# Nanobody variants against a rhodanese domain-containing protein

Target, a rhodanese domain-containing protein from a Gammaproteobacteria bacterium: MSDVQNWDPTLYTLGQTHRDLLNLVVANTTDNQLQLTLEQLDSLRAIFLIDARTWTEFASDKKDAEVVSWIKLFTLCPEQYSGFDREDDSPVIALVRVLRLRGGYPTYLTAWIKQHSTNRFLPHGSLADRLSKN

Starting nanobody, numbered sequentially along the chain: QVQLQESGGGSVQAGGSLRLSCVASGSIGSILLMDWYRQAPGKQRELVAGILSNGSTFYGDFVKGRFTISRDNAKNTVYLQMDSLKPEDTAVYYCAALVSASSRIFARYWGHGTQVTVSS

Folding the sequences together gives this model.
């Protein structure tokens, strides 16, 4: 039987393999310059498409500093590489919301994000998103 | 497993065009992205173009609008339209796919490659 359609990013979840990838990339970042292999880029492009609910669940049991490092990573990716354009669907928005709801969002981070991104929806999302979640 | 088969390579004079195709078959699962890479003798393999599951496309810096990636979802096929070809585009062009092997594992597959030769 031939496949009809297999292009569905919502079939995905996040686990330890993805956590290890994110933390490796973070560890290799110097002066906010990402140093990604071709394999890392494709993997990050794929998980960047994963929806807000999955990112929220994944981050729920991770330390604040770890989640902050991923917020910074995903703030920098669209600025330095193609294939990360998500506007108000960026994982940054979900991760920021996780930290804010649990009291772990650093006071400096909003200014840092705005300094390093051209995406007008970061860090808080669209007006509709902010009104519907809070 | 997943098999990738490239086609459409060949020889063309500078300024000409070629259209590459890549068909994915086998136990595919969920395709997360498909992309094209190229490798000339003595050089590292480099990104040419890619297309994500949501339809978004991305390109290597050298492309500068000369190539266009597209897909046919019904056939698990991607195409690379290559226009305004230059001798420096001469390389073996490889299709690659990143697929979900399970909910937590990505698997990457490579095609055999197809030769593109651009003469001056």
């Amino acid at each position: 039987m031939s496949d009809v359609q297999n292009w569905d990013p919502t079939l995905y979840t996040l686990g330890q393999t993805h956590r290890d990838l994110l933390n490796l990339v973070v560890a290799n970042t110097t002066d906010n310059q990402l140093q990604l292999t071709l394999e890392q880029l494709d993997s990050l492009r794929a998980i960047f498409l994963i929806d807000a609910r999955t990112w929220t669940e994944f981050a729920s049991d991770k330390k604040d500093a770890e989640v902050v490092s991923w917020i910074k990573l995903f703030t920098l990716c669209p600025e330095q590489y193609s294939g990360f354009d998500r506007e108000d669907d960026s994982p940054v928005i979900a991760l920021v919301r996780v930290l804010r709801l649990r009291g772990g969002y650093p006071t400096y981070l909003t200014a840092w994000i705005k300094q390093h991104s051209t995406n007008r929806f970061l860090p808080h999302g669209s007006l509709a998103d902010r009104l519907s979640k809070n | 497993q997943v098999q990738l088969q490239e086609s459409g390579g060949g020889s063309v004079q500078a300024g000409g065009s070629l259209r590459l195709s890549c068909v994915a078959s086998g136990s595919i699962g969920s395709i997360l992205l498909m992309d094209w890479y190229r490798q000339a003798p003595g050089k590292q393999r480099e990104l040419v173009a890619g297309i994500l599951s949501n339809g978004s496309t991305f390109y290597g810096d050298f492309v500068k609008g000369r190539f266009t990636i597209s897909r046919d979802n019904a056939k698990n096929t991607v195409y690379l339209q290559m226009d305004s070809l230059k001798p420096e585009d001469t390389a073996v062009y490889y299709c690659a796919a990143l697929v979900s092997a399970s909910s937590r594992i990505f698997a990457r597959y490579w095609g055999h490659g197809t030769q593109v030769t651009v003469s001056s």

All structures and binding effects here were computed, not measured.

## I28K/R104Y

I28K/R104Y was a large predicted loss for binding. In the binder, I28 of CDR1 had grazed target N6, and R104 of CDR3 had lain loosely along target T13, L14, G15, T17 and H18. The variant could not be placed reliably on the target, a result such light contacts did not explain. The starting sequence remained the working design.

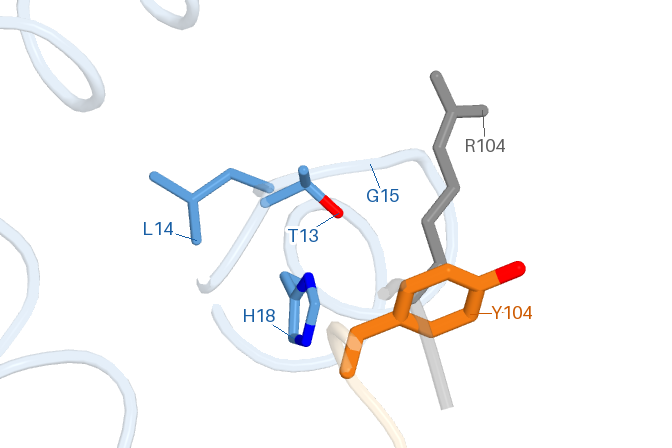
R104Y near target T13, L14, G15 and H18, with the old side chain gray, the new one orange and target residues blue. Here and below, any dashes link polar atoms that lie close in one sampled model; some don't hold up in repeat predictions, and the text doesn't count them.

## L33A/S103N

The predicted affinity of L33A/S103N came out far behind that of the working design. Binder L33 in CDR1 had rested against target D42, while S103 in CDR3 only brushed target T13 and H18. No dependable binding mode emerged, and the pair was dropped. Alanine may have left a gap beside D42, though its effect was not separated from that of S103N.

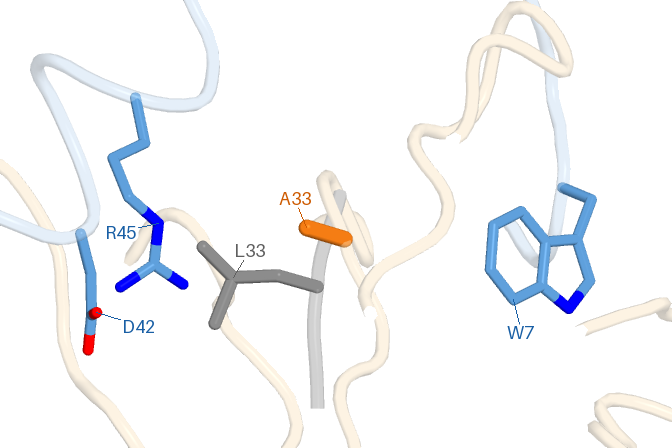
L33A with target W7, D42 and R45.

## I28D/F58M

I28D/F58M sharply decreased the binder's predicted affinity. Binder I28 had made little contact, but F58 in CDR2 had covered target R45, S82 and G83. The variant's position was uncertain, and it was discarded. A flexible methionine may have been a poor substitute for the flat ring, or the new charge at 28 may have been disruptive.

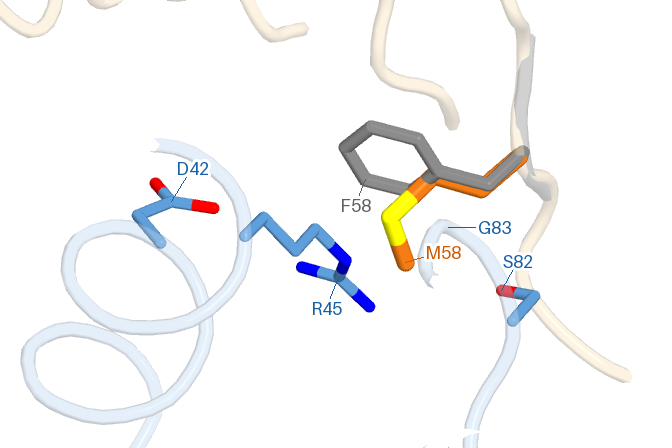
F58M, overlaid on the earlier design's pose, with target D42, R45, S82 and G83.

## R104D

Under R104D, predicted affinity went up. Where the binder's long arginine had skimmed the stretch from target T13 to H18, aspartate settled against G15. Binder Y59 also gained a backbone hydrogen bond to target S82. A short, acidic side chain probably fitted this turn better, although size and charge changed together. R104D entered the working design.

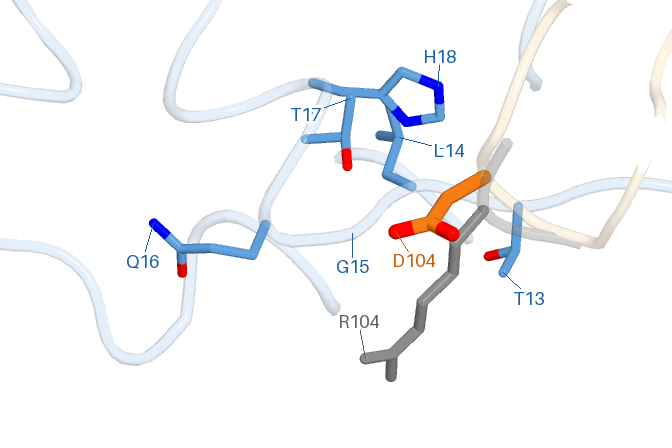
R104D beside target residues T13 through H18.

## L98F/R108Y

With L98F/R108Y, the binder was predicted to fall far short of the working design. Both CDR3 residues had contacted target D42, and R108 had also formed a salt bridge with it and a hydrogen bond to the backbone of target L38. The variant had no trustworthy placement and was set aside. Two aromatic rings may have crowded this helix, and neither could replace the salt bridge.

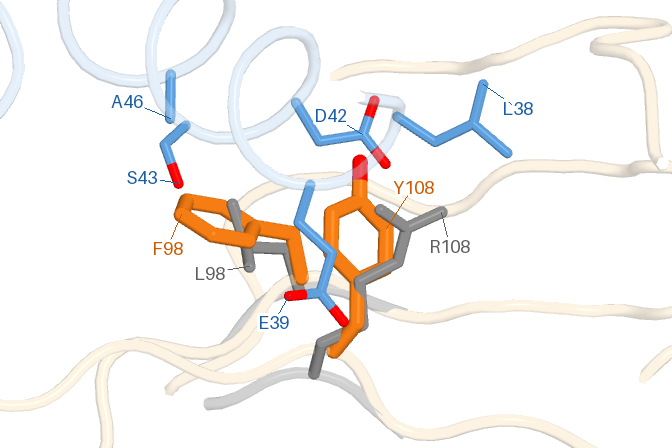
L98F/R108Y, overlaid on the earlier design's pose, with target L38, E39, D42, S43 and A46.

## D35R/S103P

D35R/S103P was a predicted gain for binding. Binder D35 in CDR1 had sat near the like charge of target D42. Arginine instead formed salt bridges with target E39 and D42 and lay against L38. In CDR3, proline kept the backbone hydrogen bond that S103 had made with target T13, and may have stiffened the loop.

Nearby, the binder's own R45 gained contact with target L38 and a salt bridge to E39, and binder D104 gained a backbone hydrogen bond to target T17. Binder Y37 and R108 lost their interactions with D42. Neither mutation could be credited alone, and both joined R104D in the working design.

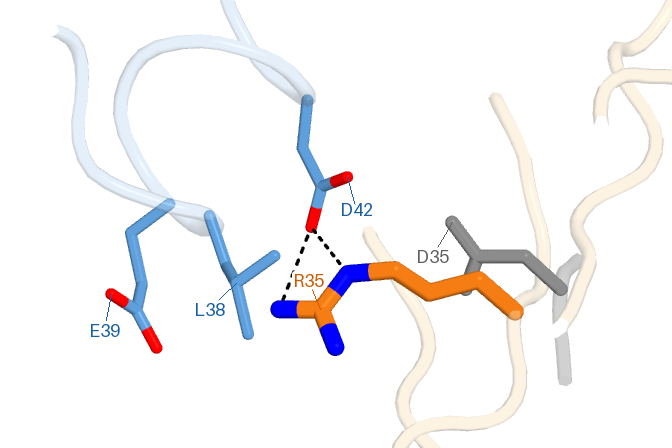
D35R with target L38, E39 and D42.

## Y59L/R108E

Set against the working design, Y59L/R108E came out far behind in predicted affinity. Binder Y59 in CDR2 had been in slight contact with target S82, while R108 now lay against target E39 and hydrogen-bonded to its backbone and to S43. No reliable complex was obtained, and the pair was dropped. Glutamate may have been repelled by the acidic E39 and D42, though Y59L could also have contributed.

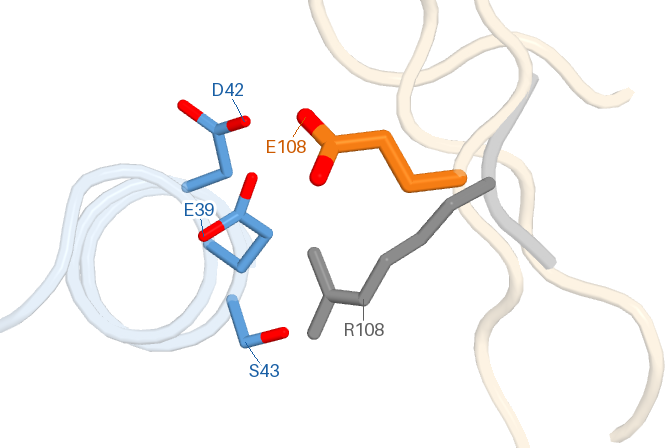
R108E, overlaid on the earlier design's pose, with target E39, D42 and S43.

## I31L/F106R

I31L/F106R greatly decreased predicted affinity. Binder I31 in CDR1 had leaned on target W7 and shared a backbone hydrogen bond with N6. Binder F106 in CDR3 had nestled among target Y12, H18, S43, A46 and I47. The variant could not be positioned with confidence and was not kept. Putting a charge into that largely nonpolar site was a plausible cause, though leucine's different branching may also have mattered.

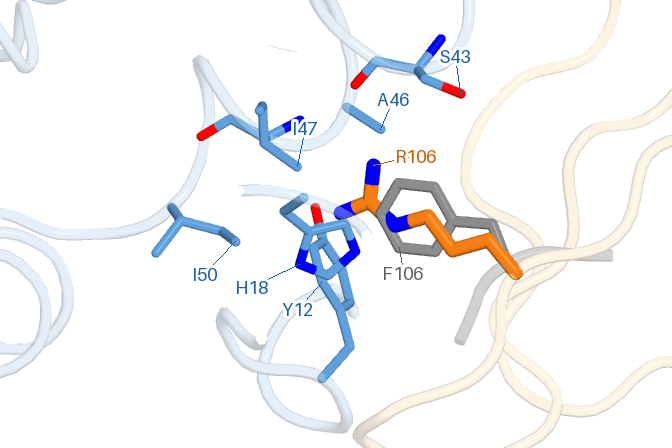
F106R, overlaid on the earlier design's pose, with target Y12, H18, S43, A46, I47 and I50.

## L52Y/N54L

Under L52Y/N54L, predicted affinity went down steeply. Both binder residues, in CDR2, had touched target L49, and L52 had also met target R45. The binding mode became uncertain, and the pair was discarded. Tyrosine may have been too bulky against this helix, or losing the polar N54 may have altered the loop.

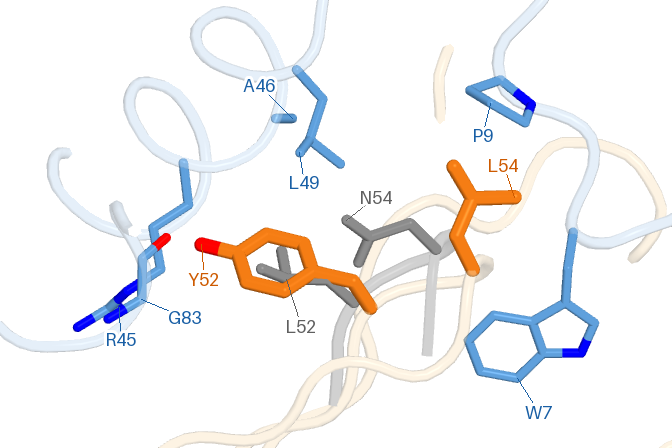
L52Y/N54L, overlaid on the earlier design's pose, with target W7, P9, R45, A46, L49 and G83.

## G29Y/P103W

A binder carrying G29Y/P103W was expected to underperform the working design by a wide margin. In CDR1, tyrosine only brushed target N6 and L11, adding little to glycine's slight contact with N6. Tryptophan lay against target T13 but lacked the backbone hydrogen bond seen with proline. Binder F106 lost contact with target A46, and binder R45 lost its contacts with target L38 and E39. The added bulk may have shifted the binder, and neither mutation was kept.

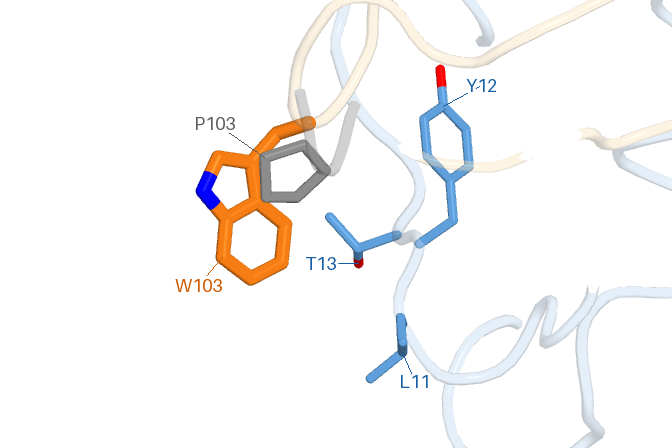
P103W with target L11, Y12 and T13.

## S53P/D104A

S53P/D104A was a heavy predicted loss for binding. Binder S53 in CDR2 had rested on target W7, and D104 had made a backbone hydrogen bond to target T17. With no credible placement for the variant, the working design stood. Proline may have distorted CDR2 beside W7, while alanine removed the charge from a position where aspartate had been favored.

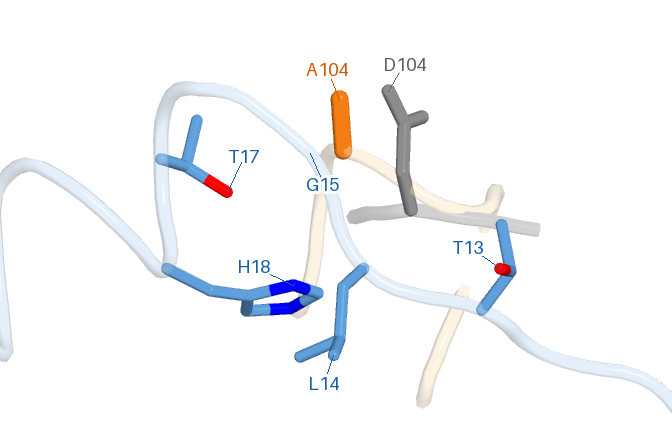
D104A, overlaid on the earlier design's pose, with target T13, L14, G15, T17 and H18.

## L33W/L98S

The modelled affinity of L33W/L98S came out well behind the working design's. Both binder leucines had pressed against target D42. The variant found no dependable position and was dropped. One side chain grew much larger and the other became small and polar, so either could have spoiled the fit along this helix.

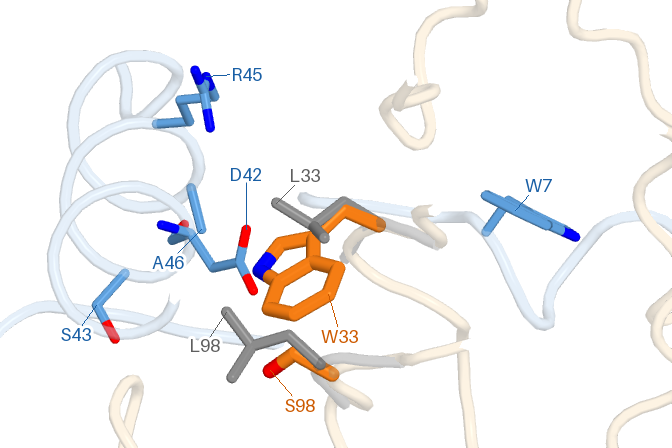
L33W/L98S, overlaid on the earlier design's pose, with target W7, D42, S43, R45 and A46.

## L52M/D104S

L52M/D104S strongly decreased predicted affinity. Methionine kept leucine's contact with target L49 but exchanged target R45 for G83. Serine made a backbone hydrogen bond to target H18 in place of aspartate's to T17.

Elsewhere, binder L33 moved from target D42 to A46, binder L32 reached target P9, binder Y37 regained its hydrogen bond to D42, and binder R45 left target L38. These mixed changes did not clearly explain so large a drop, and the pair was not kept.

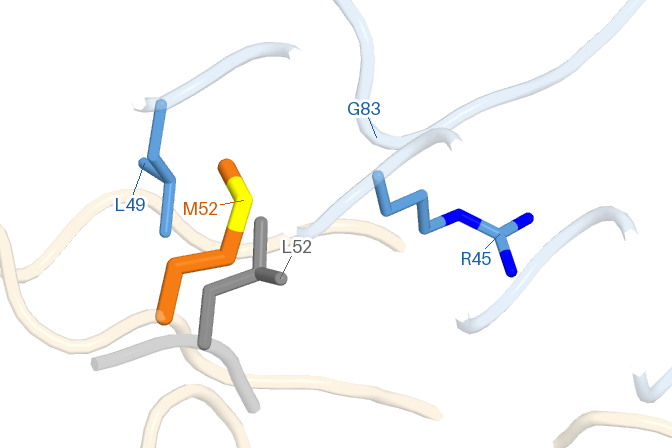
L52M with target R45, L49 and G83.

## L52Q/F58K

Under L52Q/F58K, computed affinity dropped a long way. Binder L52 and F58 had together covered target R45, L49, S82 and G83. The variant could not be placed with any certainty and was discarded. Both replacements were polar, which probably weakened that packing, and lysine would have brought a like charge near target R45.

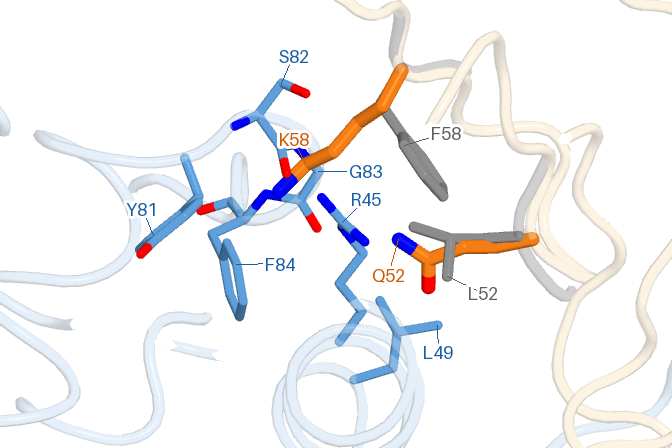
L52Q/F58K, overlaid on the earlier design's pose, with target R45, L49, Y81, S82, G83 and F84.

## L33K/R108F

With L33K/R108F, the binder was predicted to trail the working design badly. Binder L33 had contacted target D42, and R108 had hydrogen-bonded to target S43 and the E39 backbone. No convincing complex resulted, and the pair was dropped. Lysine might have seemed a natural partner for D42, but any benefit may have been outweighed by the loss of leucine's shape or by the rigid ring at 108.

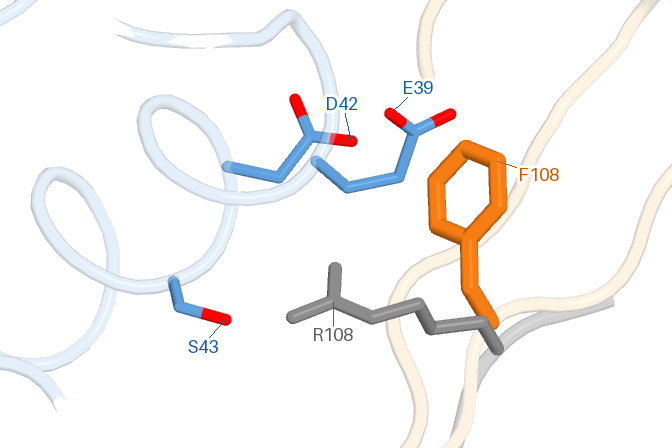
R108F, overlaid on the earlier design's pose, with target E39, D42 and S43.

## R108K

R108K was a large predicted loss for binding. The binder's arginine had lain along target E39, hydrogen-bonding to its backbone and to S43, whereas the lysine variant had no reliable placement. Preserving the positive charge was therefore not enough, which suggested that shape or hydrogen-bond geometry mattered in this setting. The working design kept R108.

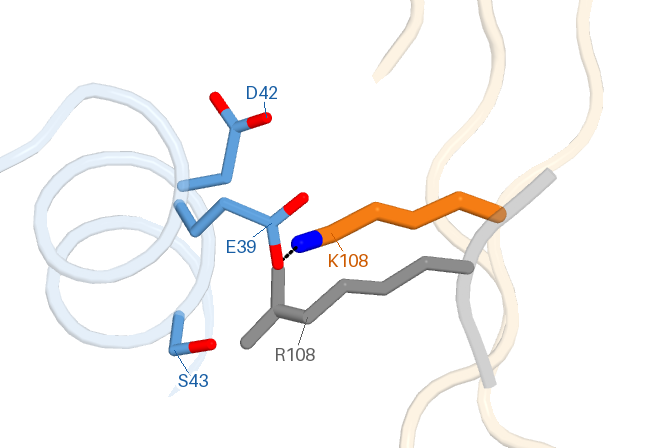
R108K with target E39, D42 and S43.

## R35D/R108L

Against the working design, R35D/R108L came out ahead in predicted affinity. Restoring binder D35 gave up the salt bridges to target E39 and D42 and returned a like charge beside D42. Leucine at 108 stayed against E39 and made a backbone hydrogen bond to it, without arginine's bond to S43.

Binder Y37 regained its hydrogen bond to target D42, and binder W110 came against target L38. Binder R45 lost its salt bridge to E39, and D104 lost its bond to T17. Closer packing may have outweighed the lost charge pairs, but neither mutation was tested alone. Both were kept.

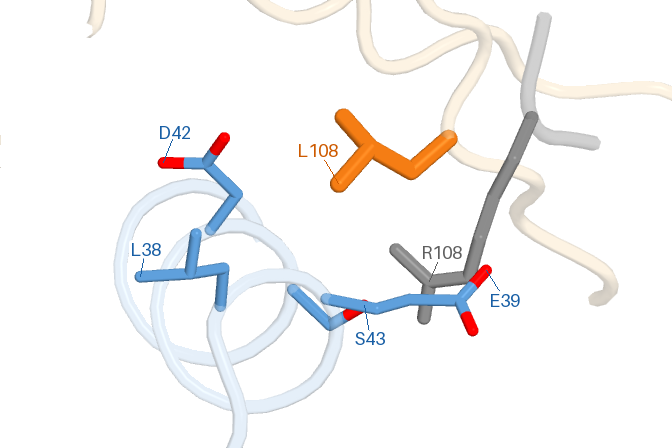
R108L with target L38, E39, D42 and S43.

## The resulting design

The best design overall carried S103P/R104D/R108L, with position 35 back at its original aspartate. It was predicted to bind far better than the starting nanobody, and its interface was modelled with confidence.

Final sequence: QVQLQESGGGSVQAGGSLRLSCVASGSIGSILLMDWYRQAPGKQRELVAGILSNGSTFYGDFVKGRFTISRDNAKNTVYLQMDSLKPEDTAVYYCAALVSASPDIFALYWGHGTQVTVSS

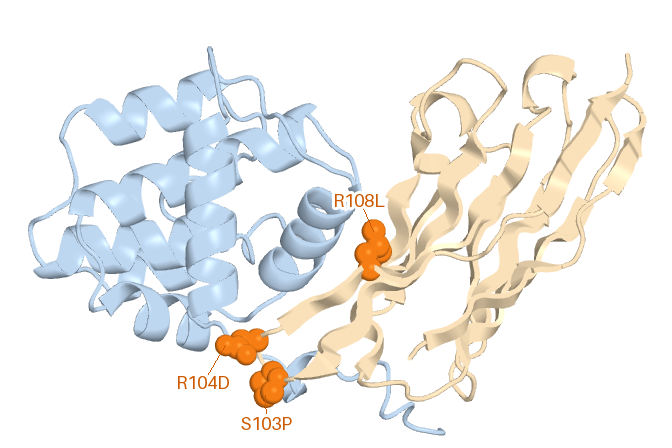
The whole final complex, with the target pale blue, the binder pale orange and side chains that differ from the start as orange spheres.

## What this target wants from a binder

The predictions favored keeping the original, largely nonpolar contact surface. Binder I31, M34, I51, S53, R71 and V78 surrounded target W7, while binder S30, I31 and N76 hydrogen-bonded to target N6. Binder L32 and S100 met target Y12. The preferred designs held leucines at 33 and 98 against target D42, L52 and F58 over target R45, and aromatic F106 among target H18, S43 and I47. Many of these positions were never mutated, and the others only in pairs, so their individual importance remained uncertain.

In CDR3, the predictions favored aspartate at 104, the only gain traced to a single mutation, and proline at 103, which preserved the backbone bond to target T13. Leucine at 108, against target E39, was favored in combination with D35. Salt bridges to the acidic E39 and D42 appeared optional, since the best design had none.

The predictions argued against lysine at 108 alongside R35 and, less directly, against aromatic or acidic residues at 108. They also disfavored variants that added bulk at 33, 52, 98 or 103, or placed charged or polar side chains at 33, 52, 58, 98 or 106.